Variants of a Minibinder Against a YugN-like Family Protein

The starting design was a 75-residue minibinder that laid three β-strands against its target, a YugN-like family protein from Cohnella. All structures and changes in binding described here were computed, not measured in a laboratory.

Target sequence: MLLDNTGLNGMRSDLGHLDESGDKLGFVRWQWEYRRATYDLKLHDRTNGQDYFLRITTRAIEGKLENPDAILEVEAVYIGRATFPHGLDYESPIPQPILNAATQRTQDLKKLLS

Starting design: NKLKDYNIIIIVKLFPDEDGKVLVSVNVYLYNKKTGSYERFALAEGADQSDLKKIAKIIEKLLRKAIKKILEIVQ

This is the structural model for those sequences.
Amino acid sequence: MLLDNTGLNGMRSDLGHLDESGDKLGFVRWQWEYRRATYDLKLHDRTNGQDYFLRITTRAIEGKLENPDAILEVEAVYIGRATFPHGLDYESPIPQPILNAATQRTQDLKKLLS
Amino acid sequence: NKLKDYNIIIIVKLFPDEDGKVLVSVNVYLYNKKTGSYERFALAEGADQSDLKKIAKIIEKLLRKAIKKILEIVQ
């Protein structure tokens, strides 16, 4: 599921600050290349026993990843159900408590990046 | 130990660039078959593409760190 009303899209931060801000909120840098990084936050639904990930994709617009001074821009925000062996299911419905938690975490991150 | 309760995949990825560097990434997925819970994490470190010995040492180092974290999770 694409979350296109978070206010995160187009926000910029250096890599060092983005890593620190994400870590404070429980995001883990899941996937990165020299010019792209993905930040994932696990959200668990106690009612259905499923895990969901709030995913923030970024690209480097200046410099390269591993340099804490590289400038990253948020490309998109997604939420999906965890599947095995890997990947996210973006098509299955997202429980409202999970959407509420994801919304709160995206707003908390927006505040830290502002 | 509870290792038997998990399915675990470790993926090593190399991301070379045009500047002669390579980013080594180790991505781990854990699935607890008893609870249905997922855990995932990744580690990465860069090296010179021409330094195969260094690349091999980075892979070994990242795998050692990944295994240590896996053992902490499956406790």

At one end of the interface, binder Asn7, Ile9, Tyr31 and Tyr38 gathered around target Phe84, and the backbone of Tyr38 hydrogen-bonded to target Lys42 and Asp51. In the middle, binder Asn27, Tyr29, Arg40 and Ala42 lay against target Trp30. At the other end, binder Phe15, Asp17, Lys21, Val22 and Leu23 met the target loop carrying Trp32, Glu33 and Tyr34. Salt bridges joined binder Asp17 and Asp19 to target Lys64, binder Glu39 to target Lys42, and binder Arg40 to target Asp40.

1. Engineered into the starting design, the change of isoleucine 70 to valine preserved predicted binding. This position lay in the binder's helix, where neither residue made lasting contact with the target, so the loss of a methylene group probably mattered little. Binder Leu23 lost its contact with target Glu66 at no evident cost. The starting design remained the best design so far.

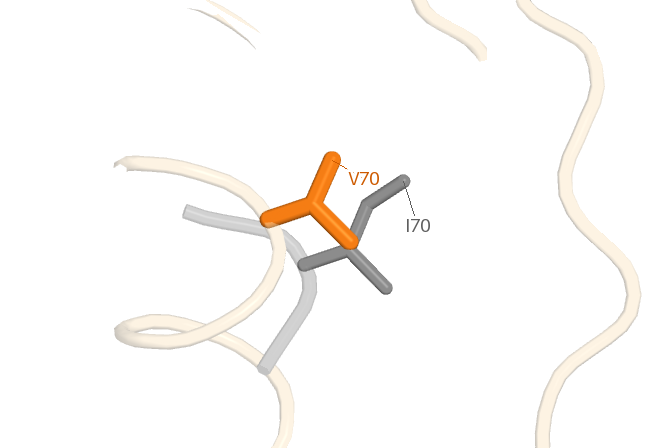
Isoleucine 70 to valine, with no target residue near enough to draw; close-ups show the old side chain in gray, the new one in orange and any target residues in blue. Only one of the repeated predictions is pictured each time, with dashes for its possible hydrogen bonds; the description keeps to bonds found in a majority of the models.

2. The valine 28 to alanine form of the binder was predicted to grip the target about as tightly as the starting design. Both residues, on the second strand, only grazed target Trp30, so the smaller side chain had little to give up. Elsewhere, target Glu66 exchanged its contacts with binder Leu23 and Gly46 for a salt bridge with binder Lys21. The change was not kept.

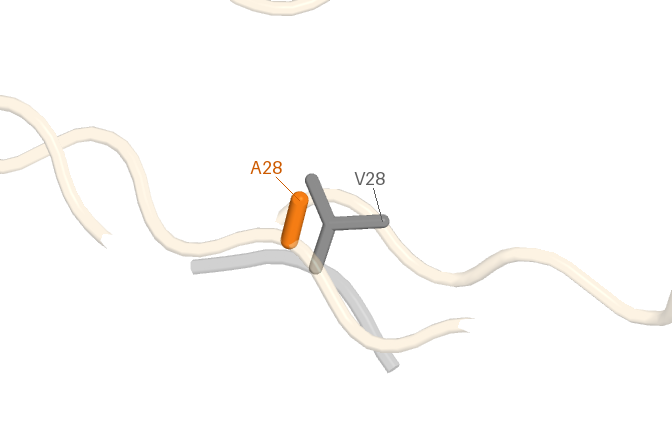
Valine 28 to alanine, with no target residue close enough to show.

3. The isoleucine 9 to phenylalanine substitution was roughly neutral with respect to predicted affinity. From the first strand, isoleucine had rested against target Phe84 and Pro85. The aromatic ring kept these neighbors and also reached target His86, but wider coverage of this loop brought no clear benefit. Isoleucine was retained.

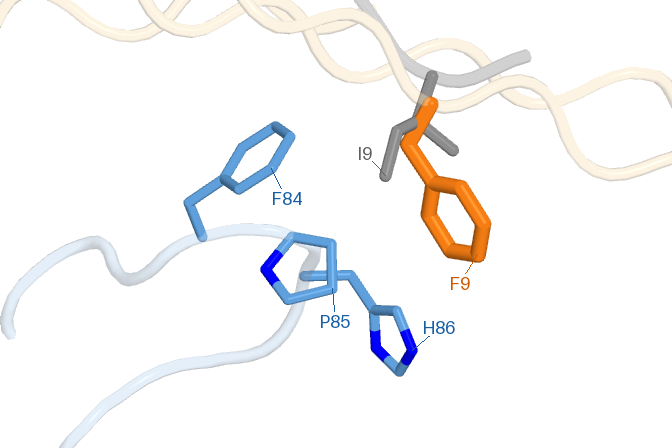
Isoleucine 9 to phenylalanine, beside target Phe84, Pro85 and His86.

4. Changing tyrosine 38 to leucine produced modelled binding about equivalent to that of the best design so far. On the third strand, tyrosine had pressed against target Asp51, Ala82, Thr83 and Phe84 and hydrogen-bonded to the Phe84 backbone. Leucine kept only the packing with Phe84 and the backbone hydrogen bonds to target Lys42 and Asp51. This suggested that the tyrosine ring and hydroxyl were dispensable, although the change was not adopted.

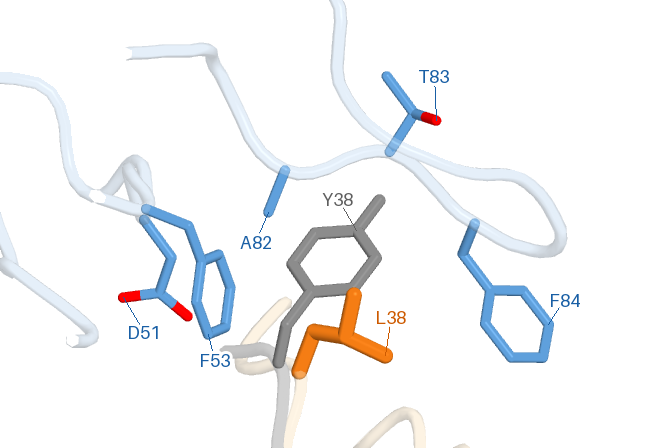
Tyrosine 38 to leucine, with target Asp51, Phe53, Ala82, Thr83 and Phe84.

5. Carrying serine 37 to histidine, the modelled complex appeared about as stable as that of the starting design. This third-strand position traded a hydrogen bond to target Asp51 for packing against target His44, while binder Ile9 slipped away from target Phe84. The gain and losses may have balanced, or each may have been minor. Serine stayed.

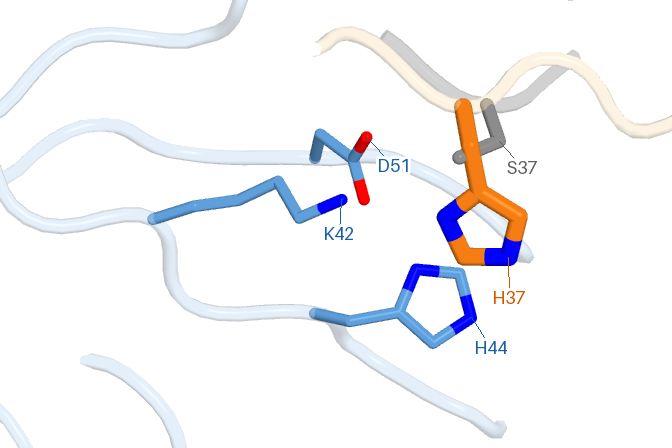
Serine 37 to histidine, near target Lys42, His44 and Asp51.

6. With alanine 47 changed to tryptophan, the binder was predicted to perform like the best design so far. Alanine, on the third strand, had only brushed target Tyr34. The variant could not be placed reliably against the target, so the contacts of the much larger side chain were unknown and could not explain the result. The change was set aside.

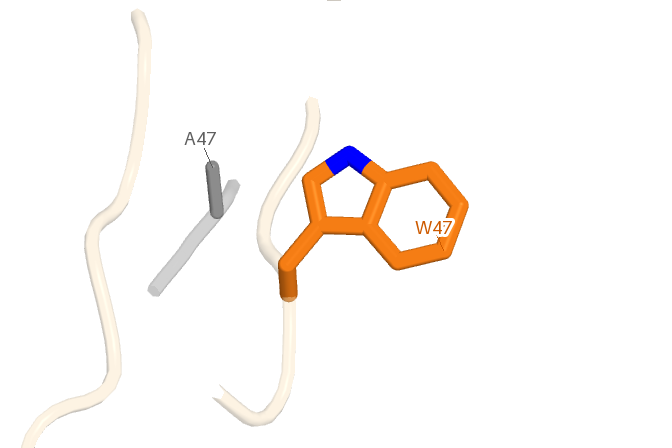
Alanine 47 to tryptophan, with no target residue within drawing distance.

7. Introduced into the best design so far, glycine 36 to leucine left predicted binding about the same. Glycine, on the third strand, had no persistent partner on the target, and leucine merely skimmed target Gly49. A hydrophobic side chain generally helps when it becomes buried, and this one seemed to find little surface to cover. Glycine was retained.

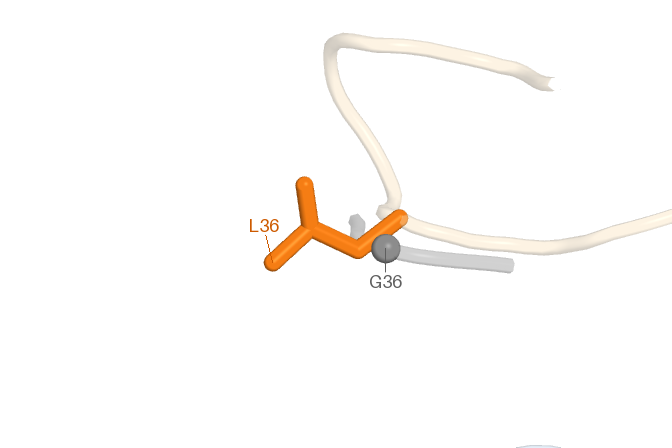
Glycine 36 to leucine, with no target residue near enough to appear.

8. The arginine 40 to glutamate form was predicted to hold the target about as tightly as the starting design. From the third strand, arginine had lain against target Trp30 and Phe53 and formed a salt bridge with target Asp40, but it also sat near the positive charge of target Arg55. Reversing the charge could in principle have swapped the attraction and the repulsion. The variant's placement was too uncertain to confirm this, and arginine stayed.

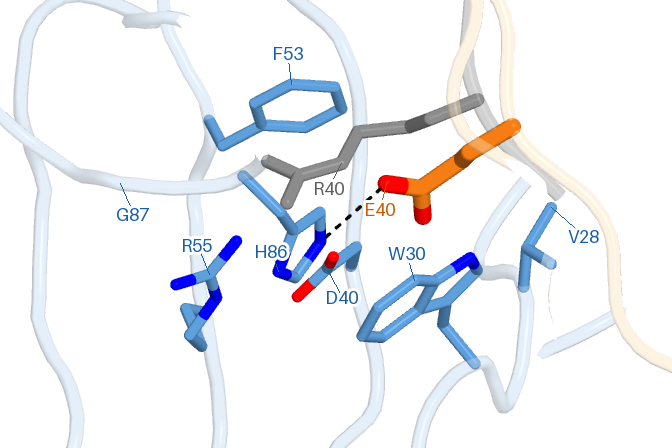
Arginine 40 to glutamate, among target residues including Trp30, Asp40, Phe53 and Arg55.

9. The alanine 42 to glutamine substitution greatly enhanced predicted affinity. Alanine, on the third strand, had touched target Trp30 and Trp32. Glutamine kept these contacts, added packing against target Gln31, and hydrogen-bonded to the backbone of Gln31 and Trp32. Binder Tyr29 also gained a hydrogen bond to target Gln31. Glutamine probably suited the site because its methylene groups could lie beside the tryptophans while its amide, both a donor and an acceptor, reached the loop backbone. This became the best design so far.

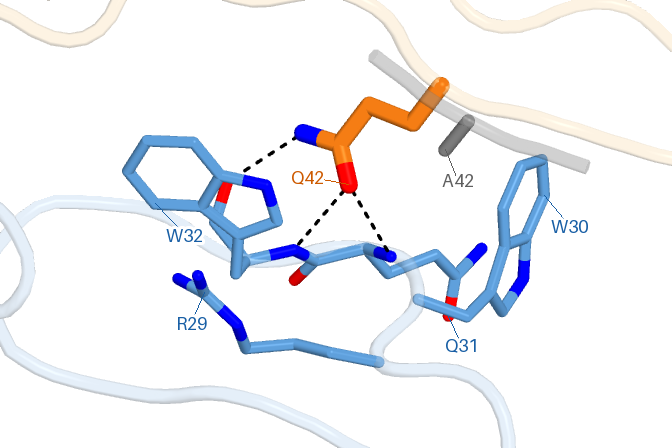
Alanine 42 to glutamine, with target Arg29, Trp30, Gln31 and Trp32.

10. Changing tyrosine 38 to histidine produced tighter predicted binding than that of the Gln42 design. Histidine kept the backbone hydrogen bonds to target Lys42 and Asp51 and the packing against target Ala82, but gave up tyrosine's contacts with target Thr83 and Phe84. Meanwhile, binder Ile9 regained a contact with Phe84 that had lapsed in the previous design. A smaller polar ring may have fitted this site more easily, though the contacts did not fully explain the gain. His38 was carried forward with Gln42.

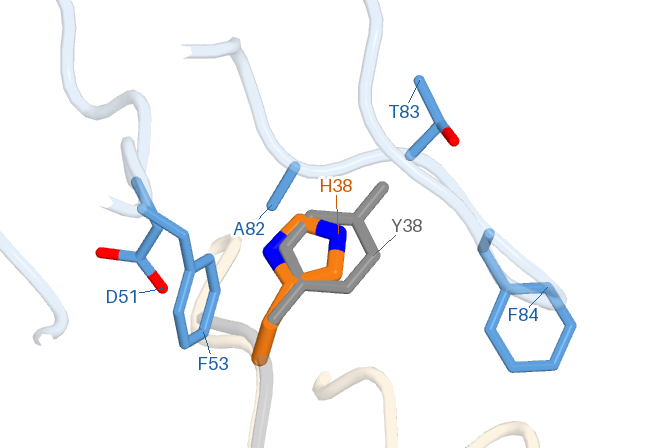
Tyrosine 38 to histidine, with target Asp51, Phe53, Ala82, Thr83 and Phe84.

11. Carrying phenylalanine 15 to threonine, the computed complex appeared about as stable as that of the best design so far. Both first-strand residues rested against target Glu33, and no other contacts shifted. A large aromatic ring apparently offered no advantage over a small polar group beside this charged loop residue. The change was not kept.

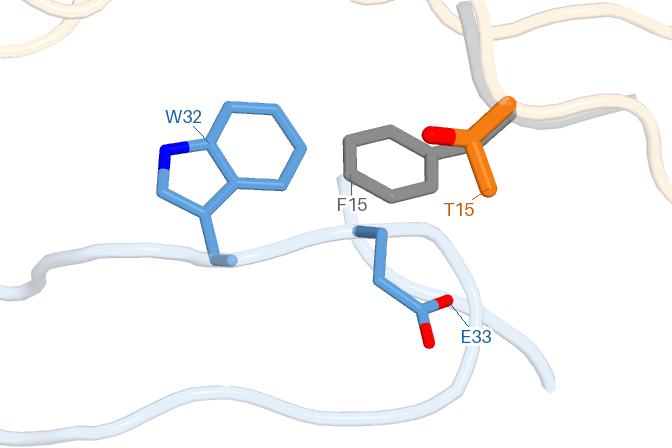
Phenylalanine 15 to threonine, beside target Trp32 and Glu33.

12. With glutamine 42 changed to aspartate, the binder was predicted to fall far short of the best design so far. Aspartate still touched target Trp30 and hydrogen-bonded to the backbone of target Gln31, but it lost the packing against Gln31 and all contact with target Trp32. Its shorter reach and its charged carboxylate, which cannot donate a hydrogen bond, were the likely causes. A new hydrogen bond from binder His38 to target Asp51 did not compensate, and glutamine stayed.

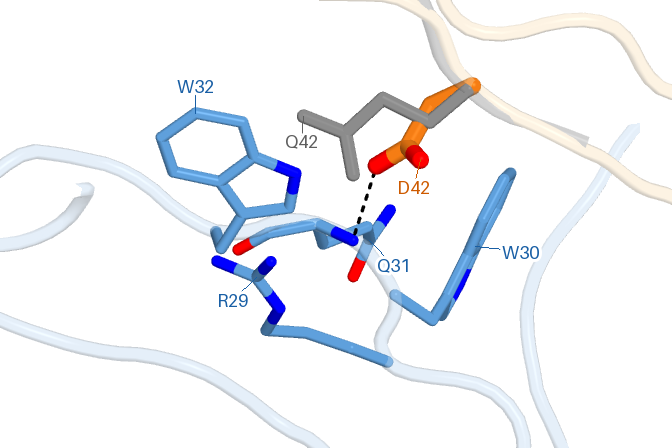
Glutamine 42 to aspartate, with target Arg29, Trp30, Gln31 and Trp32.

13. Engineered into the best design so far, leucine 23 to methionine loosened predicted binding. On the second strand, methionine met the same target residues as leucine: Trp32, Glu33 and Tyr34. However, binder Gln42 lost its packing and hydrogen bond with target Trp32, which now touched binder Phe15. The longer, more flexible side chain may therefore have disturbed the fit between this loop and Gln42. Leucine was retained.

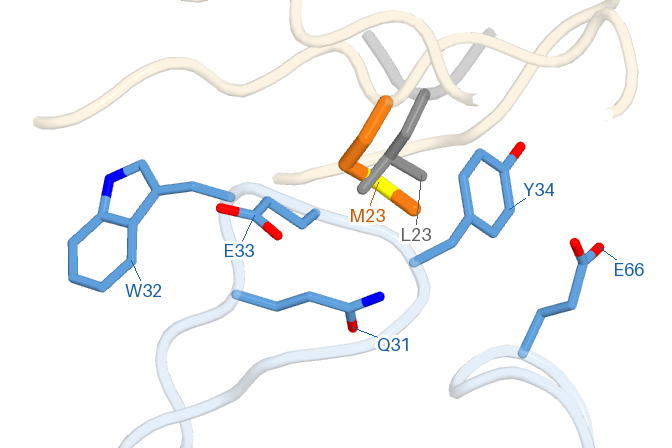
Leucine 23 to methionine, near target Gln31, Trp32, Glu33, Tyr34 and Glu66.

14. The aspartate 17 to leucine form was predicted to grip the target far less tightly than the best design so far. At this first-strand position, leucine kept the contact with target Tyr34 but could not form aspartate's salt bridge with target Lys64. Binder Lys21 also lost its packing against Tyr34, binder Val22 its backbone hydrogen bond to Tyr34, and binder Leu23 its contact with target Trp32. These losses suggested that the whole segment sat less well against the loop. The change was discarded.

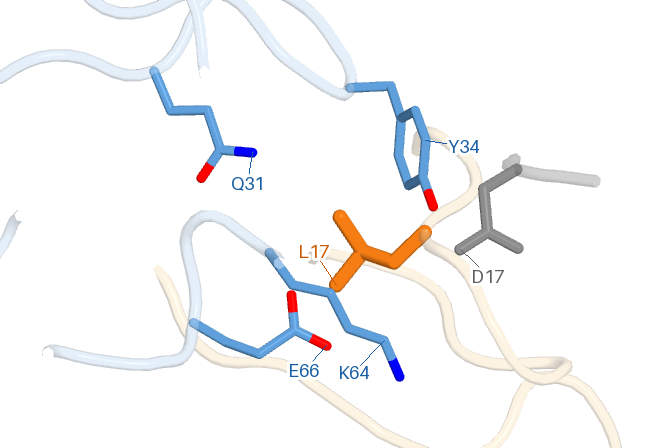
Aspartate 17 to leucine, with target Gln31, Tyr34, Lys64 and Glu66.

15. The aspartate 17 to phenylalanine substitution reduced predicted affinity relative to the best design so far. The ring lay against target Tyr34 and Lys64, replacing the salt bridge with packing, which may explain why it cost less than leucine. Yet binder Val22 again lost its backbone hydrogen bond to target Tyr34, and a salt bridge between binder Glu18 and target Arg35 disappeared. This change was also dropped.

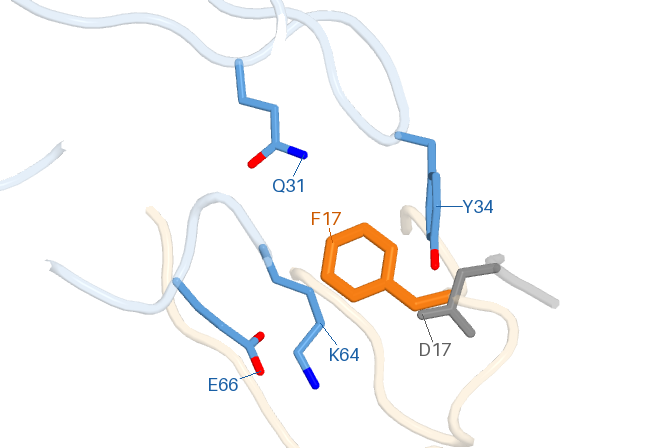
Aspartate 17 to phenylalanine, with target Gln31, Tyr34, Lys64 and Glu66.

16. Changing aspartate 17 to histidine produced tighter modelled binding than that of the best design so far. Histidine nestled against target Tyr34, Arg35 and Lys64, and elsewhere binder Arg40 added packing against target Asp40. Histidine also lacked the salt bridge to Lys64, so that loss alone could not account for the results with leucine and phenylalanine. Unlike them, it preserved the hydrogen bond between binder Val22 and target Tyr34. Its compact polar ring probably added contact without unsettling its neighbors, and the change was kept.

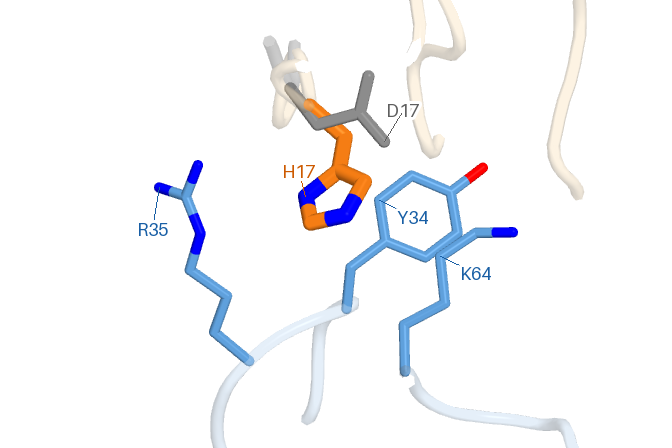
Aspartate 17 to histidine, with target Tyr34, Arg35 and Lys64.

The best design overall combined alanine 42 to glutamine, tyrosine 38 to histidine and aspartate 17 to histidine. It was predicted to bind far better than the starting design, and its interface was modelled with confidence.

Final design: NKLKDYNIIIIVKLFPHEDGKVLVSVNVYLYNKKTGSHERFQLAEGADQSDLKKIAKIIEKLLRKAIKKILEIVQ

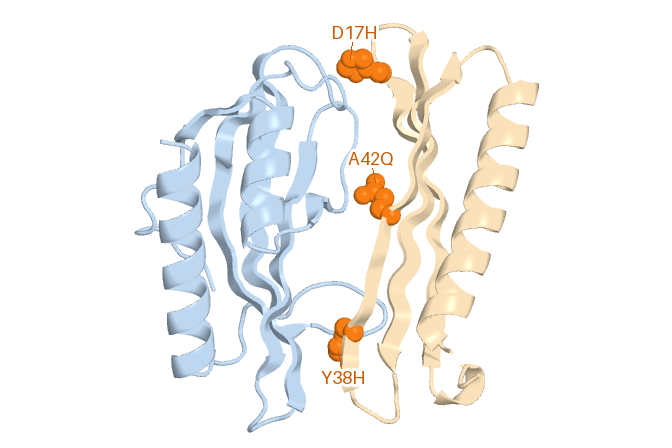
The whole final complex, with the target in pale blue, the binder in pale orange and the side chains that differ from the start as orange spheres.

For this target, the predictions favored a close fit to the stretch from Trp30 to Arg35, including its backbone. Binder position 42 did best with glutamine, a neutral amide long enough to reach that backbone, and far less well with alanine or aspartate. Position 17 favored a small polar ring beside target Tyr34, Arg35 and Lys64, and position 23 favored branched leucine over methionine. At the other end, position 38 did best with histidine, while every residue tried there kept the backbone hydrogen bonds to target Lys42 and Asp51.

The predictions argued against hydrophobic side chains at binder position 17, and against changes that broke the hydrogen bond from binder Val22 to target Tyr34 or from binder Gln42 to target Trp32. Added bulk at binder positions 9, 36, 37 and 47 brought no clear benefit. The computed gains came from polar side chains of suitable size at positions that already touched the target.